Scientist: A serine stands out at this site, at the start of a helix between an aspartate and a leucine. The target is a carrier domain-containing protein from Nitrospira sp., and in such domains this serine typically bears a phosphopantetheine arm.

The target sequence is MPSKDDLTRAILQIIGETLVAKDLTAQGLELDSPVDSSLGLDSLDWAAVVVRIELETGIDPFAEGTIGRLKTVSDLIDLYVKAAV

The starting minibinder, 94 residues long, is MSEFEKLLKAYNSLDDDGKEKINRYLDRMAKIIKDYSGLDFDKEDIFRVILKVDIFREIHVFNGEYDPKKGKKEYEDFIEDLEEFKELFDSLVQ

Computed backbone of the complex, before any changes:
Amino acid sequence: MPSKDDLTRAILQIIGETLVAKDLTAQGLELDSPVDSSLGLDSLDWAAVVVRIELETGIDPFAEGTIGRLKTVSDLIDLYVKAAV
Amino acid sequence: MSEFEKLLKAYNSLDDDGKEKINRYLDRMAKIIKDYSGLDFDKEDIFRVILKVDIFREIHVFNGEYDPKKGKKEYEDFIEDLEEFKELFDSLVQ
């Protein structure tokens, strides 16, 4: 079972790699970074990111459908931590 | 059964002609995702991406955000392919 530290590292790495692939900076990426377009990642990018996280971890916190309000990278990580239990 | 498993089961129920038509959309969408986000996905994993796109479109609207500025044309092309895929898939699995 991946730890919160393992999930944090993996999720930040995948988000950062996606930013770099789009010629954006990953230097400002933090736990309080928003899960929206302000980083330059749109809904297609975020969808691809969370699918990559699912493929690497085996965890899909979105399997039951809409989550509603999801604001920050920390919120995203917490969804995976909760689903891992 | 997850939504992904339902989609994959429906896809696997198609005859060869139906699968070929759907595969053209899956291949195009996978290429757009690779060019747009830099992430590689196998054909079956594109079904996972499709489900997540709808979720994140809702999250962004819920948070008061409109569509993003970067990659706008490629994003619009993907959404158009996605909508055509949905119409075709629904017609085939009836």

Colleague: That serine is the target's S43. None of these binders has been made or assayed, so the structures and binding effects are all predictions. Each variant is compared with the parent, the best design up to that point.

Scientist: In the binder's third helix, F62 rests against the target's G68 and R69. What does F62N do?

Colleague: Predicted affinity is about the same, so the parent stays. N62 makes a backbone hydrogen bond with the target's R69, and the ring appears dispensable beside this loop.

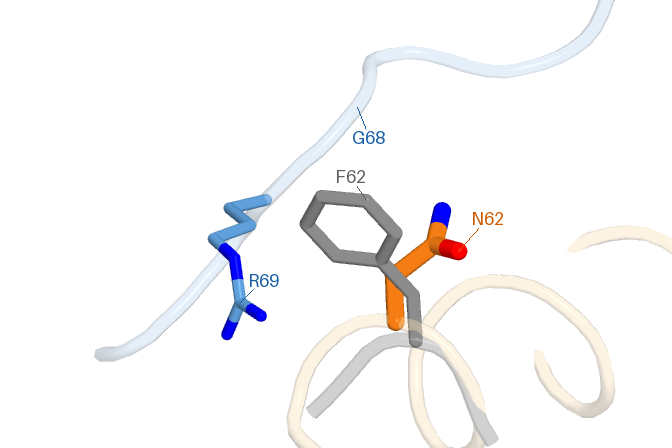
F62N near the target's G68 and R69, with the old side chain gray, the new one orange and target residues blue. These views use one predicted model apiece and draw its polar contacts as dashes; the text follows the consensus of the predictions, so the two can differ.

Scientist: What about F41Y/E65S, both in binder loops? F41 lies against the target's A48, V51, R52 and L55, while E65 hydrogen-bonds to target S37 and sits near the like-charged D36.

Colleague: The pair is disfavored by the calculation. Y41 adds hydrogen bonds to the target backbone at A48 and R52, but S65 only touches D36 and loses the bonds to S37. That loss may matter, though either substitution could be responsible.

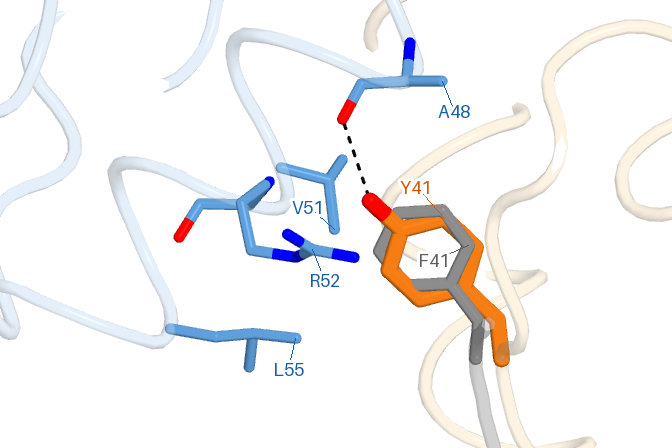
F41Y with the target's A48, V51, R52 and L55.

Scientist: F78, in the binder's fourth helix, contacts the target's L44. How does F78L fare?

Colleague: It is predicted to bind worse. L78 still reaches L44, but the smaller side chain probably covers it less well. Contacts shift elsewhere too, bringing binder D67 near target D42 and binder K69 near target K22, both like-charge pairs.

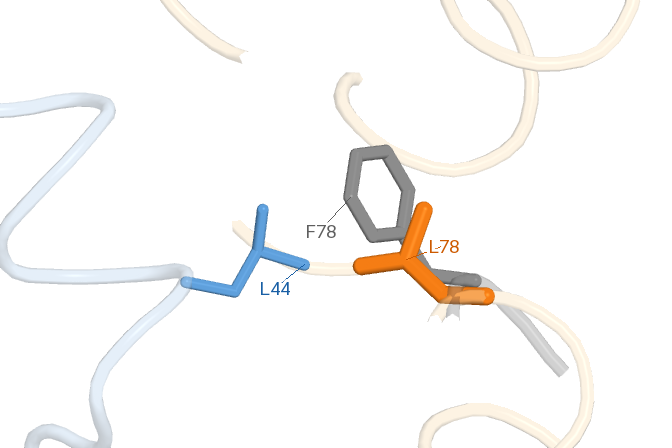
F78L beside the target's L44.

Scientist: And E65R/F78N, which changes the glutamate by the target's D36 and S37 along with that ring on L44?

Colleague: By the model, this variant is less likely to bind. R65 forms a salt bridge with D36 but gives up the bonds to S37. N78 still touches L44, while binder Y75 loses both S43 and L44. An amide is plausibly a poor neighbor for leucine, although the two effects can't be separated.

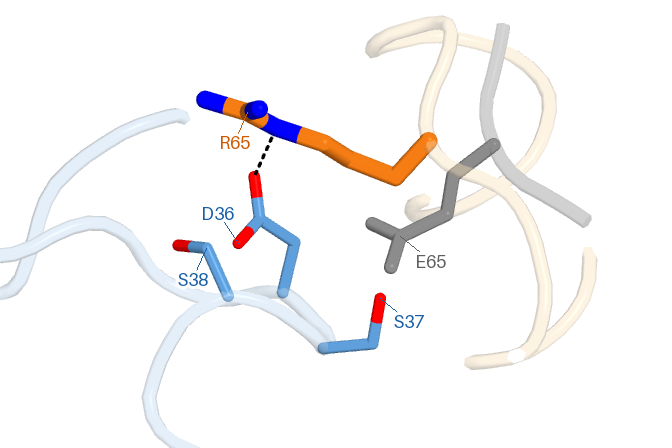
E65R with the target's D36, S37 and S38.

Scientist: The binder's loop residue D40 makes a backbone hydrogen bond with target R52, and I55, in the third helix, leans on the target's F62. What comes of D40M/I55Q?

Colleague: The calculation has no real preference, and the parent is kept. M40 has no lasting contact, while Q55 hydrogen-bonds to the backbone of target F62. Either the old contacts are modest or the gains and losses cancel.

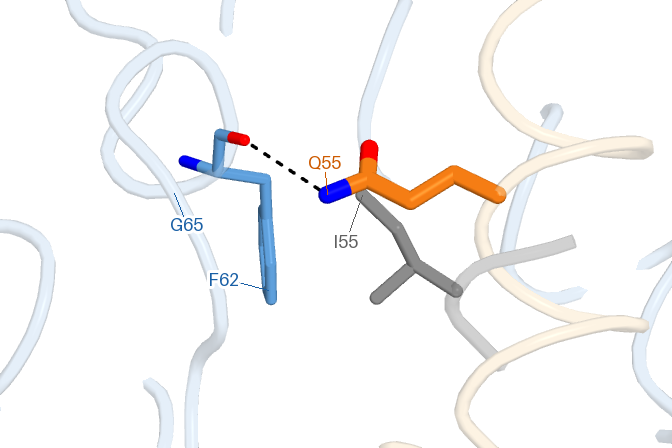
I55Q near the target's F62 and G65.

Scientist: K70 is in a binder loop, without a persistent target contact. What happens with K70S?

Colleague: Predicted binding is essentially unchanged, so it isn't adopted. S70 makes no regular contact either, which fits the result. Binder H60 trades a contact with target D42 for a hydrogen bond to the V35 backbone.

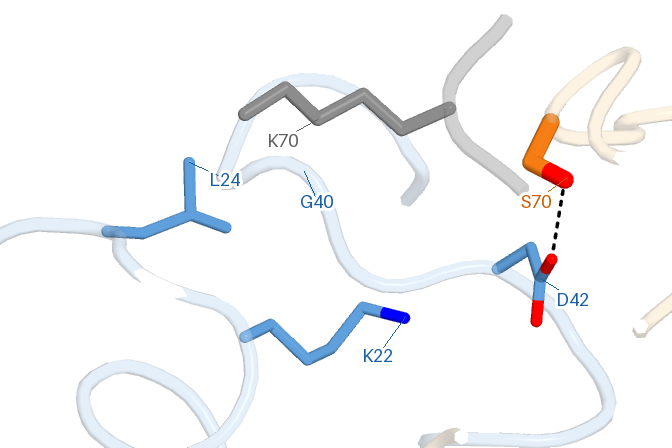
K70S with the target's K22, L24, G40 and D42.

Scientist: The binder's own S37, in its second helix, hydrogen-bonds to the target's D45. What about S37L?

Colleague: That is favored by the calculation and becomes the parent. L37 lies against the target's K22 and D45. Even charged residues have nonpolar stems, and covering them may be worth more than an exposed hydrogen bond that competes with water. Binder Y36 now bonds to K22 through its side chain, and binder S2 and E3 reach the target's A63, so the gain may not be wholly local.

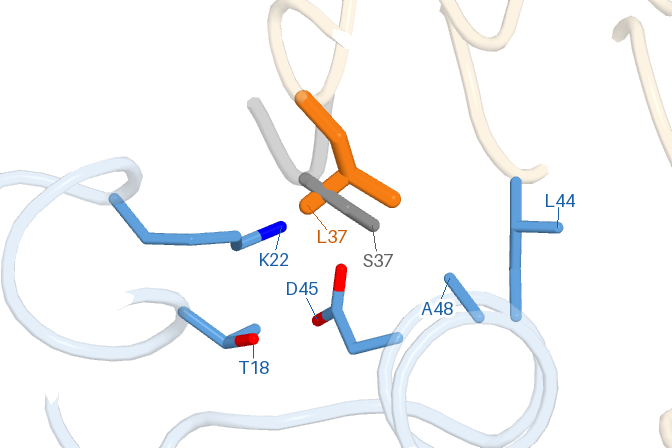
S37L among the target's T18, K22, L44, D45 and A48.

Scientist: V93, at the end of the binder's fourth helix, is clear of the target. How does V93T compare?

Colleague: It is computed to be neutral and isn't carried forward. Threonine is similar in shape and also stays away from the interface.

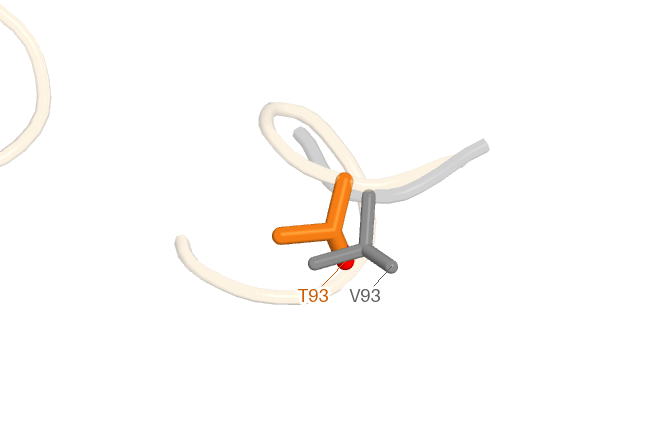
V93T, with no target residue close enough to draw.

Scientist: R57I/F62K changes the binder's third helix. R57 only grazes the target's S43, and in this parent binder F62 no longer holds a target contact.

Colleague: Predicted affinity hardly moves, so the parent stands. I57 still grazes S43, and K62 brushes target I67. Binder H60 gains a hydrogen bond to S43 while L37 loses touch with target D45, and those changes may offset each other.

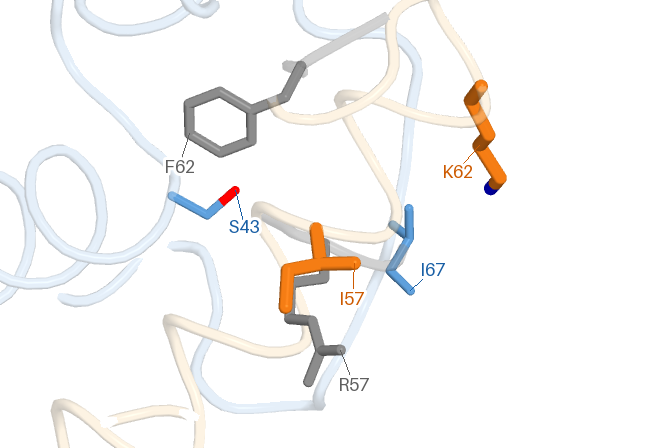
F62K and R57I near the target's S43 and I67, with the old binder laid onto the new pose.

Scientist: What about F62N/Y75H? Binder F62 is off the target, while Y75, in the fourth helix, contacts target D42 and L44 and hydrogen-bonds to S43.

Colleague: By the model, it is about as likely to bind as the parent, which remains. N62 stays unengaged, and H75 keeps the tyrosine's contacts, although binder Y36 shifts its hydrogen bonding from K22 and D42 to target D45. Another polar ring can apparently do the job at 75.

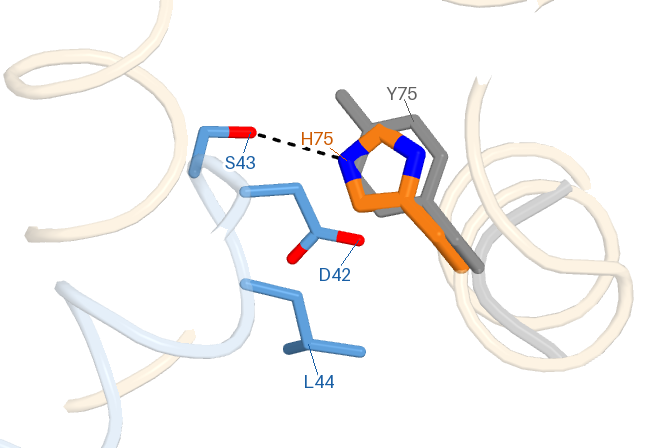
Y75H with the target's D42, S43 and L44.

Scientist: F56, in the binder's third helix, nestles among the target's V35, S43, W46, V50, F62 and L70. Binder Y66 is a loop residue with no stable contact. What does F56V/Y66W do?

Colleague: It is computed to be unfavorable. V56 touches S43, W46 and A47 but no longer reaches V35, V50, F62 or L70, and W66 finds no partner. An underfilled hydrophobic pocket is the likeliest explanation, though F56V isn't seen alone.

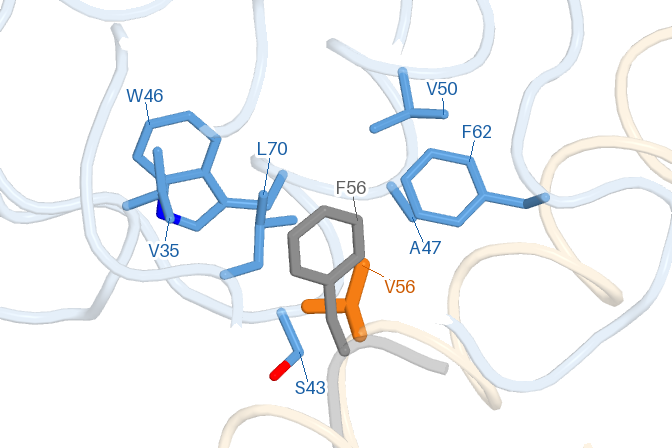
F56V amid the target's V35, S43, W46, A47, V50, F62 and L70.

Scientist: E3, in the binder's first helix, shares a backbone-to-backbone hydrogen bond with target A63. V61, in the third, has no regular contact. And E3R/V61S?

Colleague: It is predicted to bind about as well, leaving the parent in place. R3 lies along the target's E64 and G65, and S61 stays free. The binder's contacts with A63 go, so they seem replaceable.

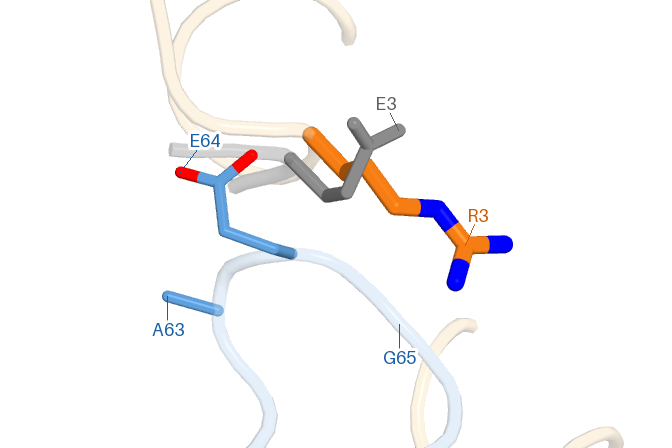
E3R by the target's A63, E64 and G65.

Scientist: E3K/E58D changes that same binder position, along with a third-helix glutamate that just reaches the target's T66.

Colleague: The calculation neither favors nor disfavors it, and it isn't kept. K3 skims the target's A63 and G65, and the shorter D58 loses contact. Both positions probably contribute little from the rim of the interface.

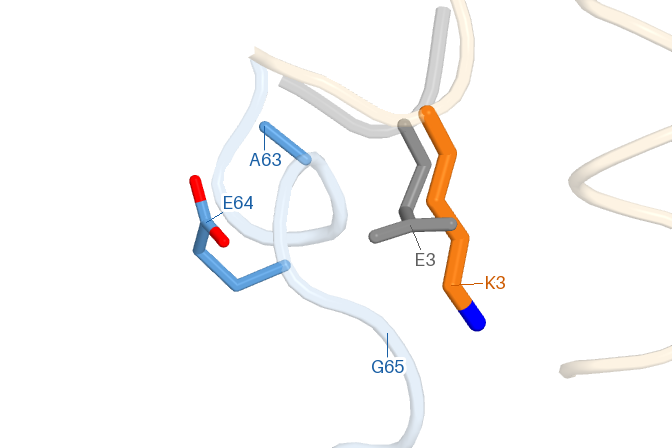
E3K by the target's A63, E64 and G65.

Scientist: What about R57I/F62A, again replacing the binder arginine that grazes target S43 and the unengaged phenylalanine?

Colleague: Predicted affinity is higher, and this is the new parent. I57 brushes S43, and A62 lightly touches target R69. Binder H60 gains a hydrogen bond to S43, and Y75 settles against that serine. R57I/F62K gained the same H60 bond without a predicted benefit, so the bond alone isn't the explanation. Alongside I57, alanine seems to suit position 62 better than lysine, perhaps by letting the helix seat more closely, but neither substitution can take sole credit.

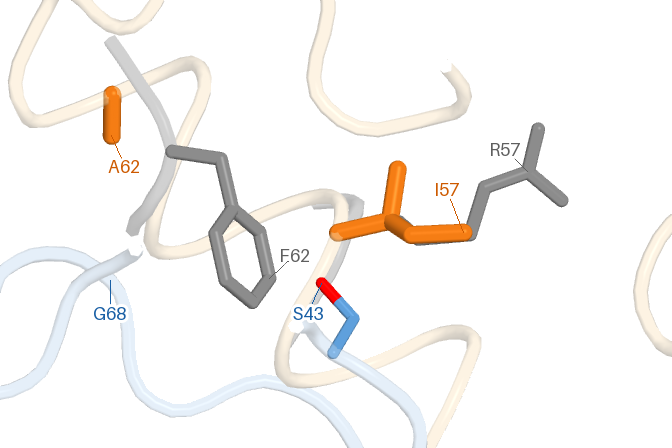
F62A and R57I near the target's S43 and G68, with the old binder laid onto the new pose.

Scientist: The binder's loop residue K70 still has no lasting target contact. How does K70A fare?

Colleague: It is predicted to bind worse. A70 makes no contact either, though binder E65 moves near the like-charged target D36. Direct contacts don't explain this. Since serine was tolerated in an earlier parent, charge alone is a doubtful reason, and the loop may simply prefer a polar residue.

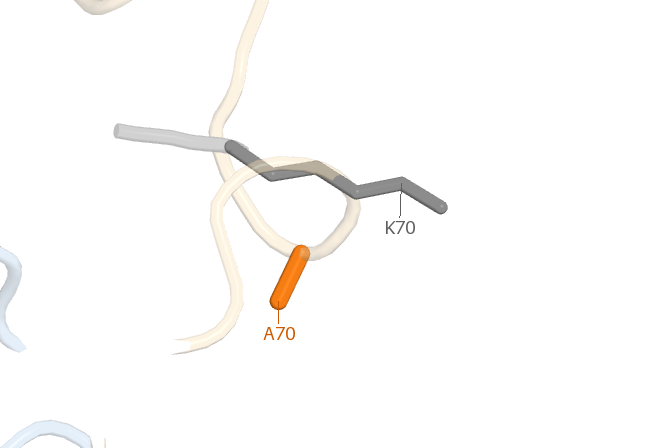
K70A, with the old binder laid onto the new pose and no target residue close enough to draw.

Scientist: H60, in the binder's third helix, touches the target's D36 and hydrogen-bonds to S43 and the V35 backbone. What about H60V?

Colleague: The calculation disfavors it. V60 still touches D36 and S43, but its side chain can't form hydrogen bonds. Binder N63 picks up the V35 backbone, apparently without making up for the loss of histidine in this polar spot.

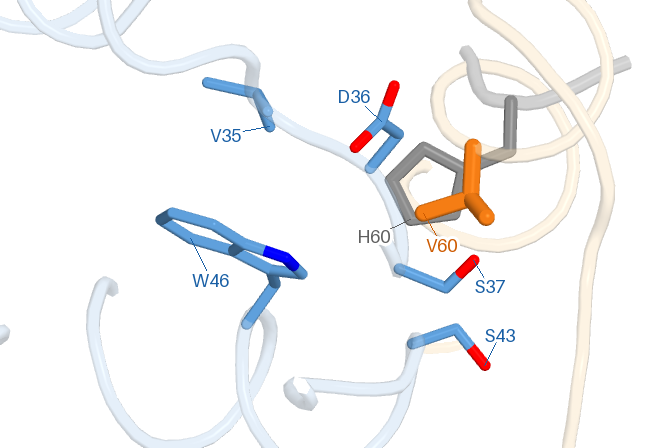
H60V with the target's V35, D36, S37, S43 and W46.

Scientist: Which design comes out best overall?

Colleague: The one carrying S37L/R57I/F62A. It is predicted to bind far better than the start, with a confidently modelled interface.

Its sequence is MSEFEKLLKAYNSLDDDGKEKINRYLDRMAKIIKDYLGLDFDKEDIFRVILKVDIFIEIHVANGEYDPKKGKKEYEDFIEDLEEFKELFDSLVQ

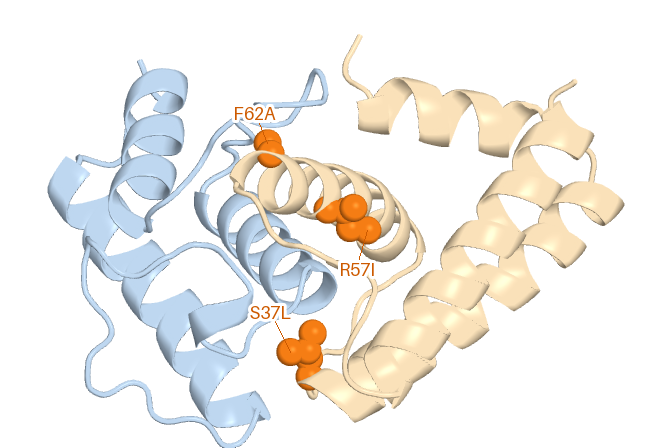
The whole final complex, with the target pale blue, the binder pale orange and the side chains that differ from the start as orange spheres.

Scientist: So what does this target want from a binder?

Colleague: The predictions favor hydrophobic cover with polar partners around S43. A large ring at binder position 56 fills the pocket by the target's W46, phenylalanine at 78 joins I33 and V53 around target L44, and leucine at 37 covers target K22 and D45. Histidine suits position 60, and position 75 appears to accept either polar ring, tyrosine or histidine. Alanine at 62 is favored together with isoleucine at 57.

Binder F41 lies on the target's A48, V51 and R52, while binder R48 and K52 form salt bridges with target E54, and K52 also with D60. None of those is varied alone, so their worth is uncertain.

The predictions argue against shrinking binder F78, putting valine at 60 or placing alanine at 70. Less firmly, since the evidence comes from paired substitutions, they also discourage shrinking F56 or giving up E65's hydrogen bonding to the target's S37.